Interviewer: The target is a bacterial BFN domain-containing protein: MNVEVELSRIIIDEASDQQVIVLKEKNGARCLPIIIGIVEIMAIERKLKNMSTIRPLTHDLLKNVIKSLGANIEKVVVRDIKNHTYYATIYLNVDGRKIEVDSRPSDAIALAASSTIPLYVADHVFGGE

The starting binder is a nanobody: QVQLVESGGGMVQPGGSLRLSCAASGFPLRGYEMSWVRRAPGKGPEWVSTIIGGSGITYYADSVKGRFTISRDNAKNTLYLQMNSLKPEDTALYYCARGAFPDDDFNDDDYWGQGTQVTVSS

Computed backbone of the complex, before any changes:
């Protein structure tokens, strides 16, 4: 069962040298922390703050390519965790055809940031491995 | 119903150690953001430490880093705070909380226990 979530916070702890995003249930209180890279956090933060750049950055370019091919991003699901690694799926629609794309959660969330694209976590992922 | 009950406080000399416990009921600790927060006499709440989610990622206030350790036992549904090298400035009422990570929001929708007193004095 997939549970709808939202980005709750971004944590940058210089002492631990870790960058973490926290997803929180929209209609509940469970949280999912995901360790991500600085590049992906910066991409997410730019979208949340509506910051623009002169040239499209990588996640902007990827979104542009998807749109140029006539696809819409329907949803993102953090579907699994194995060996401390989270797995996500980006669900695309191209003229009624459904396409599933494997992704790191950090990249999928960066694509969905500052948009109405719904974000989900599979129920079992909240408990960890 | 959600309930948090703290215990393990007491009086200790500077340099001493205490281990606080927080028994949770009504929800599994695993999968939630759980925090320790303290309130010193005459001061507002101060965040101490947080453990997040099933992976158990932990964070600490600068004032307690290296001295305090947050942990949990998911089978007993109990949160812990091991406090070592205690100082007089650690004297406070310590609360276990669900959701009180330091992003400037200690609100009434978070769940809190009644607190356990820690007193560090010579």
């Amino acid at each position: 069962m997939n549970v709808e979530v939202e980005l709750s916070r971004i944590i940058i702890d210089e002492a631990s040298d870790q960058q973490v995003i926290v997803l929180k249930e929209k209609n509940g209180a469970r949280c999912l922390p995901i360790i991500i890279g600085i590049v992906e956090i910066m991409a997410i933060e730019r979208k949340l703050k509506n910051m623009s750049t002169i040239r499209p950055l990588t996640h902007d370019l990827l979104k542009n390519v998807i749109k140029s091919l006539g696809a819409n991003i329907e949803k993102v699901v953090v579907r699994d965790i194995k060996n401390h690694t989270y797995y996500a799926t980006i669900y695309l629609n191209v003229d009624g055809r459904k396409i599933e794309v494997d992704s790191r959660p950090s990249d999928a969330i960066a694509l969905a940031a500052s948009s109405t694209i719904p974000l989900y976590v599979a129920d079992h992922v909240f408990g960890g491995e | 119903q959600v309930q948090l009950v703290e215990s393990g406080g007491g009086m200790v000399q500077p340099g001493g150690s205490l281990r606080l416990s927080c028994a949770a009921s009504g929800f599994p600790l695993r999968g939630y953001e759980m925090s320790w927060v303290r309130r010193a006499p005459g001061k507002g709440p101060e965040w101490v430490s947080t453990i997040i989610g099933g992976s158990g990622i932990t964070y600490y206030a600068d004032s307690v880093k290296g001295r305090f350790t947050i942990s949990r036992d998911n089978a007993k549904n109990t949160l812990y705070l091991q406090m070592n090298s205690l100082k007089p400035e650690d004297t406070a009422l310590y609360y276990c909380a669900r959701g009180a990570f330091p992003d400037d929001d200690f609100n009434d929708d978070d769940y809190w226990g009644q607190g356990t007193q820690v007193t560090v004095s010579s």

What is the site like?

Designer: The target's strands present hydrophobic I11, V20, V22, C31, L32, P33, I35, I81 and Y86, along with charged R9 and D13. Its loop residues A29, R30 and H84 and its C-terminal stretch, V125 to E129, also belong to the site. Numbering is sequential along each chain, with no antibody scheme. All structures, gains, losses and neutral effects here are computed rather than measured.

Interviewer: The starting nanobody has no reliable pose to read contacts from. What does E33P/S55L, in CDR1 and CDR2, do?

Designer: It gives a predicted gain and becomes the running best. Binder P33 rests on target C31, and L55 on target I81 and H84. Nonpolar side chains probably suit these surfaces, though neither substitution is isolated.

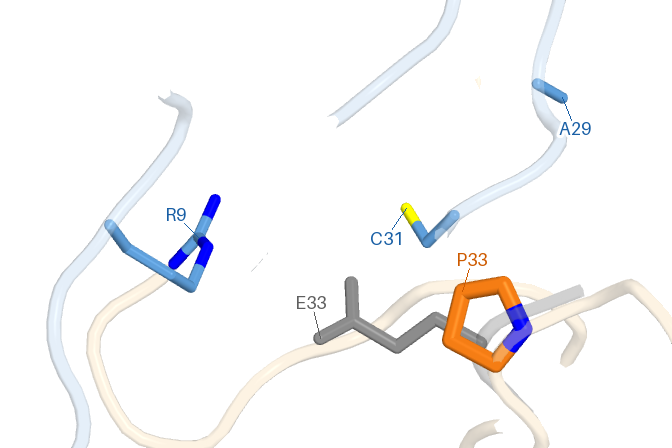
E33P is shown with target R9, A29 and C31, the old side chain gray, the new one orange and target residues blue. In every panel, a dashed line is a polar contact in that particular model; a bond that most other predictions lack is treated as absent in the text.

Interviewer: In CDR2, G53 grazes target P33. What about G53N?

Designer: Predicted binding is weaker, and no dependable pose remains. There may be little room for a side chain.

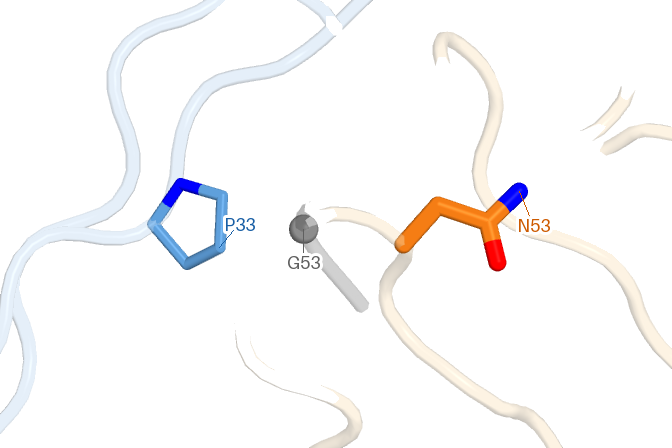
G53N is shown beside target P33.

Interviewer: And R30I/Y32L/Y59D? Binder R30 touches target G127 and hydrogen-bonds to its backbone, Y32 lies against target A29 and R30, and Y59 against target I11 and D13.

Designer: The predicted loss is large, leaving the pose uncertain. Removing two aromatic rings, or putting a negative charge near target D13, could be responsible.

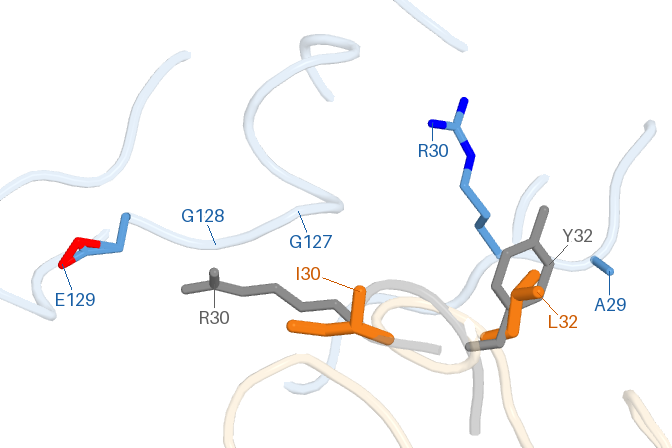
Y32L and R30I appear with target A29, R30 and G127.

Interviewer: Binder P33 sits on target C31. How does P33T fare?

Designer: It is a poorer predicted binder, without a reliable placement. Proline's ring may both fit that surface and restrain CDR1.

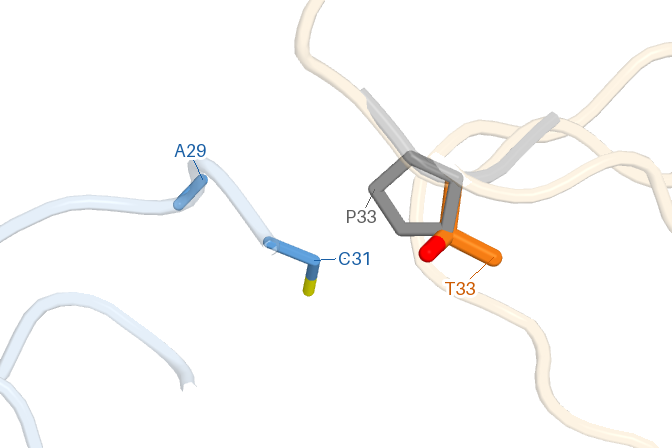
P33T is shown with target A29 and C31.

Interviewer: What about G54P, where the CDR2 glycine only brushes target F126 and G127?

Designer: It is predicted to stabilize the complex and is carried forward. P54 nestles against target L32 and G128, plausibly adding nonpolar contact while stiffening the loop.

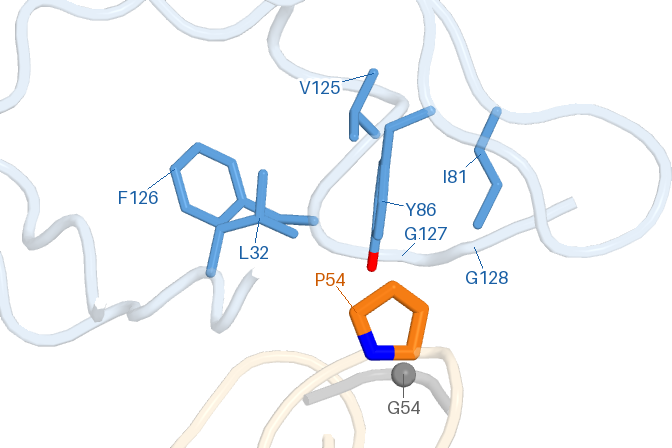
G54P appears with target L32, F126, G127 and G128.

Interviewer: In CDR3, F101 leans on target R9. What does F101L do?

Designer: It is predicted to be tolerated, with essentially no change, so the running best keeps F101. Leucine also meets target R9, suggesting that this contact needs no aromatic ring.

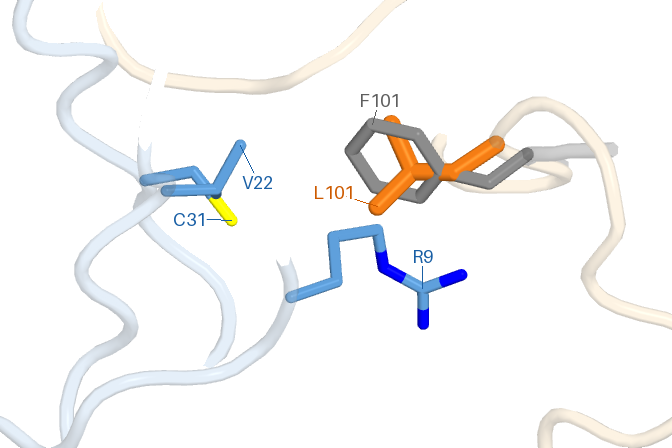
F101L is shown with target R9, V22 and C31.

Interviewer: And F101Y/D109Y, changing that same phenylalanine and a CDR3 aspartate that touches target A29?

Designer: Predicted binding is much weaker, with no trustworthy pose. Either tyrosine might crowd the interface, but there are no contacts to tell which.

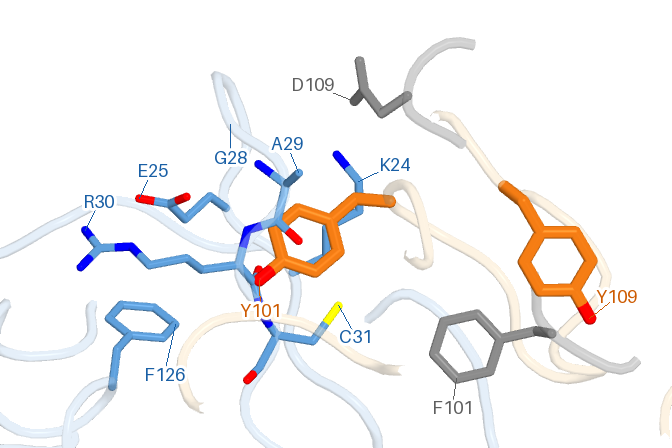
F101Y/D109Y is laid onto the earlier design's pose near target A29, R30 and C31.

Interviewer: Binder G31 shares a backbone hydrogen bond with target C31, G53 grazes target C31 and P33, and D109 touches target A29. What happens with G31R/G53S/D109E?

Designer: That is a predicted loss. R31 forms a salt bridge and hydrogen bond with target D123 and touches target G127, but loses the bond to C31 and approaches the like-charged target R30. S53 makes only glancing contact, and E109 nothing steady. Binder P33, L55 and I57 gain contacts, while L55 leaves target I81. Repulsion and lost backbone pairing may outweigh the additions.

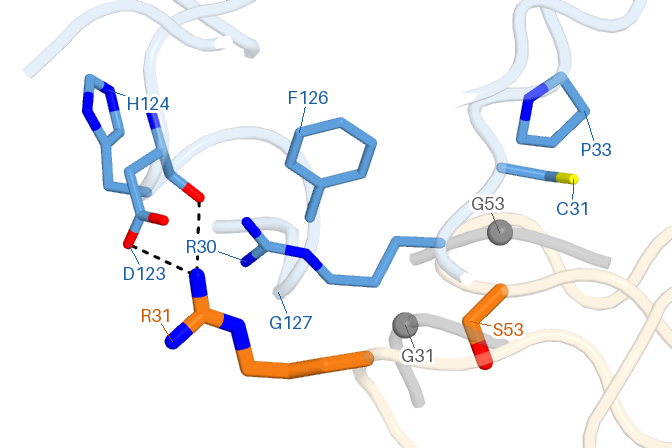
G31R and G53S appear with target R30, C31, P33 and D123.

Interviewer: How about I52Q/P54G/D109R? I52 in CDR2 covers target C31 and P33, P54 meets target L32 and G128, and D109 target A29.

Designer: It is predicted to be severely damaging, and the pose becomes unreliable. Undoing the proline and placing polar glutamine on a hydrophobic patch are plausible causes, though arginine could contribute.

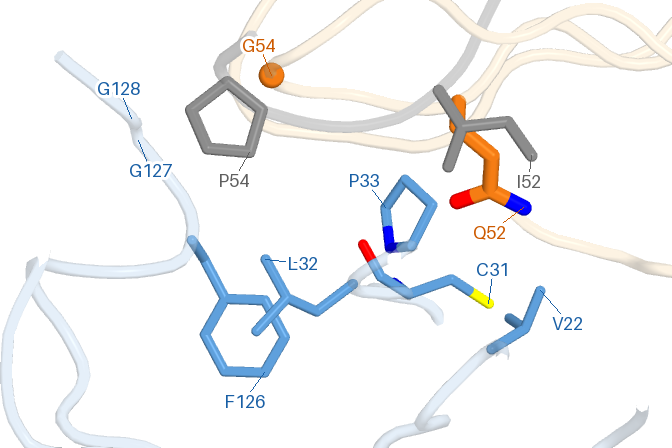
P54G and I52Q are shown with target C31, L32, P33 and G128.

Interviewer: And I52M/I57L? These CDR2 isoleucines share target P33, with I52 also on target C31 and I57 on target I35.

Designer: This variant is a better predicted binder and the new running best. M52 contacts target V22 and P33, while L57 spans target V20, P33 and I35. Both stay hydrophobic, and their shapes seem to reach the valines better.

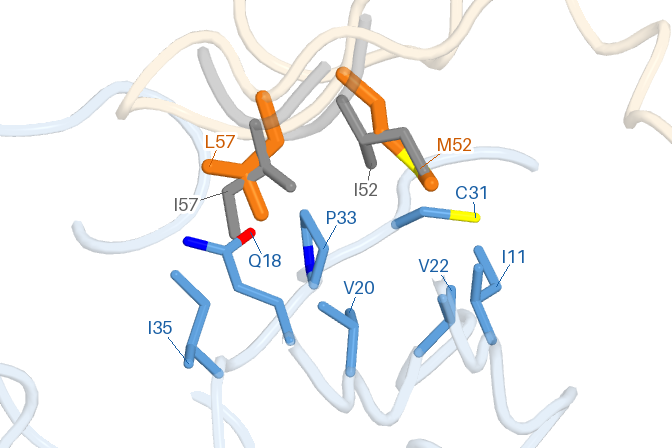
I52M/I57L appears with target V20, V22, P33 and I35.

Interviewer: R98 in CDR3 hardly reaches target A29. What follows from R98V?

Designer: A large predicted loss, with no settled pose. So faint a contact doesn't explain it; perhaps arginine supports the loop's shape.

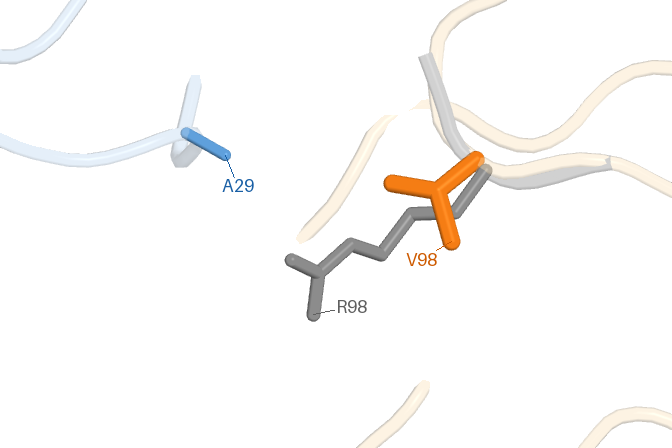
R98V is laid onto the earlier design's pose beside target A29.

Interviewer: What about F101L/P102S/D109A? F101 now touches target R9 and C31, while the other two have no steady partner.

Designer: The combination is predicted to be advantageous, and all three are kept. L101 stays on target R9, S102 hydrogen-bonds to it, and A109 has no lasting contact. Since F101L alone is neutral earlier, the new bond may help, but its effect can't be separated from D109A.

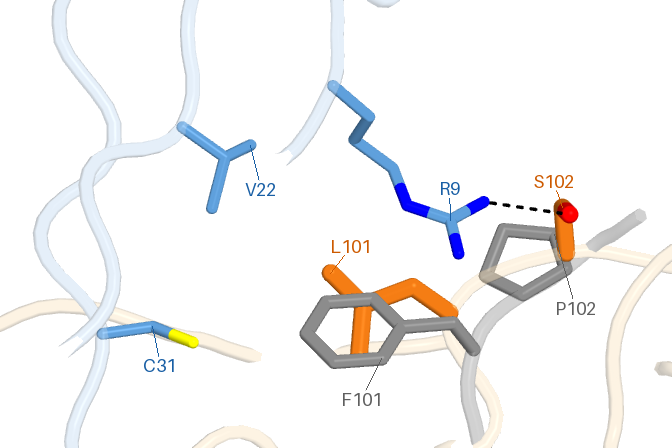
F101L and P102S are shown with target R9, V22 and C31.

Interviewer: And R30I alone, replacing the binder arginine that touches and hydrogen-bonds to target G127?

Designer: Predicted binding is stronger, so I30 joins the running best. It lies against target G127 without the bond, suggesting that nonpolar packing serves better here. The earlier R30I/Y32L/Y59D loss therefore probably stems from replacing one or both tyrosines, although the background differs.

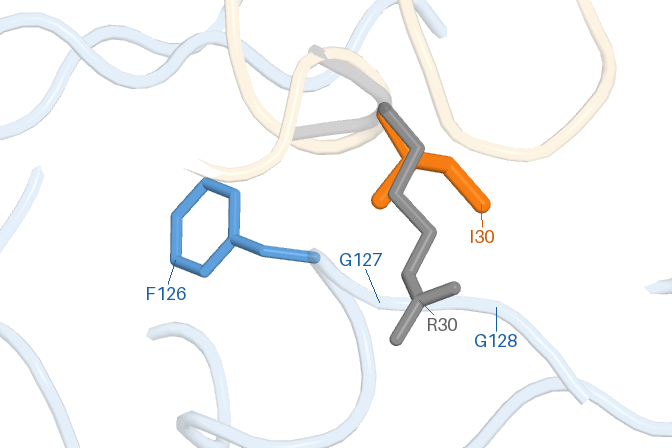
R30I appears with target F126, G127 and G128.

Interviewer: Binder Y32 rests on target A29 and R30. What does Y32R do?

Designer: It is predicted to destabilize the complex greatly, leaving no credible pose. A ring that can lie along target R30 gives way to a charge that probably repels it.

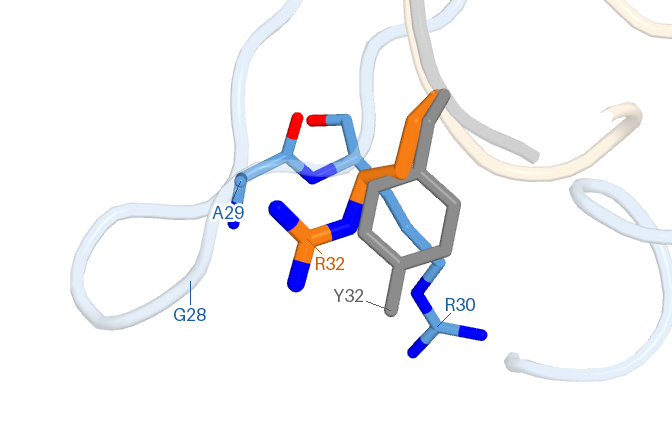
Y32R is laid onto the earlier design's pose near target G28, A29 and R30.

Interviewer: How about I30T/P54Y/L55M? I30 touches target G127; P54 now meets target L32, I81, Y86 and G128; and L55 meets target I81, H84 and Y86.

Designer: It is a far poorer predicted binder. T30 only skims the target, and M55 retains just target H84. Y54 touches target I81 and G127 to E129, hydrogen-bonding to E129, but leaves L32 and Y86. Framework K65 also loses its salt bridge to target D13. Thinner hydrophobic packing is a likely cause.

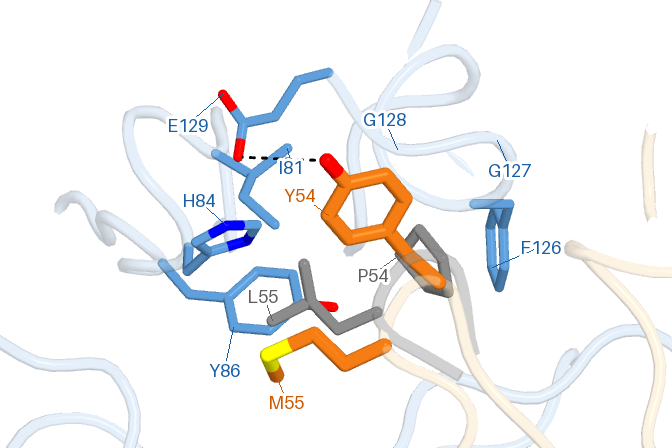
P54Y and L55M are shown with target I81, H84, Y86 and E129.

Interviewer: And I30Q, at the isoleucine against target G127?

Designer: Predicted binding weakens, although glutamine touches G127 and hydrogen-bonds to its backbone. As with arginine, that bond apparently doesn't match isoleucine's nonpolar fit.

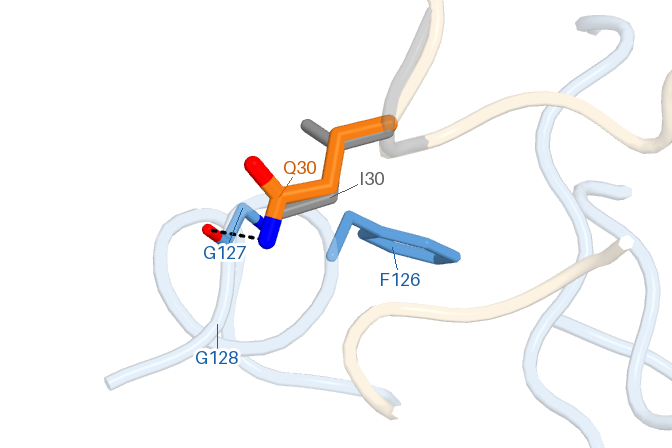
I30Q appears with target F126, G127 and G128.

Interviewer: What of P54Y alone, replacing the proline among target L32, I81, Y86 and G128?

Designer: It brings a predicted loss. Y54 lies along target G127 to E129 instead, L55 loses target Y86, and K65 loses target D13. Tyrosine seems too large for proline's niche and may shift the binder.

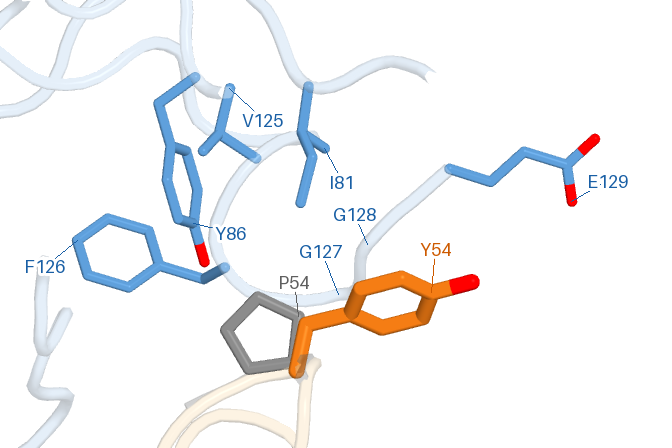
P54Y is shown with target I81, Y86, G127, G128 and E129.

Interviewer: Which design is best overall?

Designer: The one carrying R30I/E33P/I52M/G54P/S55L/I57L/F101L/P102S/D109A. It is a far better predicted binder than the start, with a confidently modelled interface: QVQLVESGGGMVQPGGSLRLSCAASGFPLIGYPMSWVRRAPGKGPEWVSTIMGPLGLTYYADSVKGRFTISRDNAKNTLYLQMNSLKPEDTALYYCARGALSDDDFNDADYWGQGTQVTVSS

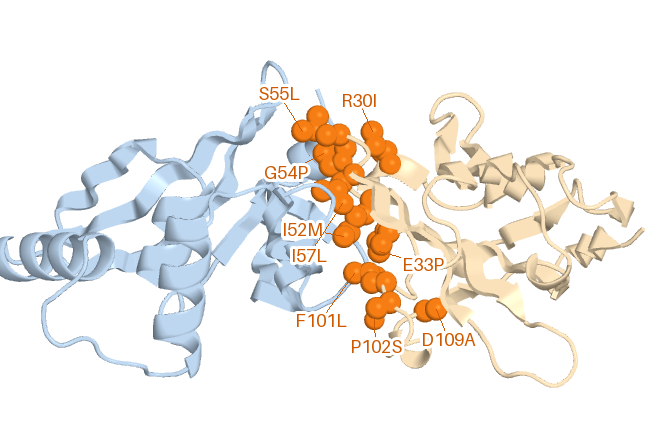
The final complex shows the target in pale blue, the binder in pale orange and the changed side chains as orange spheres.

Interviewer: What does this target want from a binder?

Designer: The predictions favor a hydrophobic CDR2, with M52 and L57 across target V20, V22, P33 and I35, and compact P54 beside L55 at target I81 and Y86. In CDR1 they favor nonpolar I30, G31 pairing with target C31's backbone, aromatic Y32 and P33. Binder Y59 covers target I11. Polar partners meet the target's charges: K65 pairs with target D13, while S102 and D105 engage target R9, with L101 alongside.

They disfavor asparagine at binder position 53, tyrosine's bulk at 54, the polar replacements tried at 30 and 33, positive charge at 32, and valine in place of R98. An added hydrogen bond or salt bridge is no guarantee of a predicted gain, especially when existing packing is disturbed.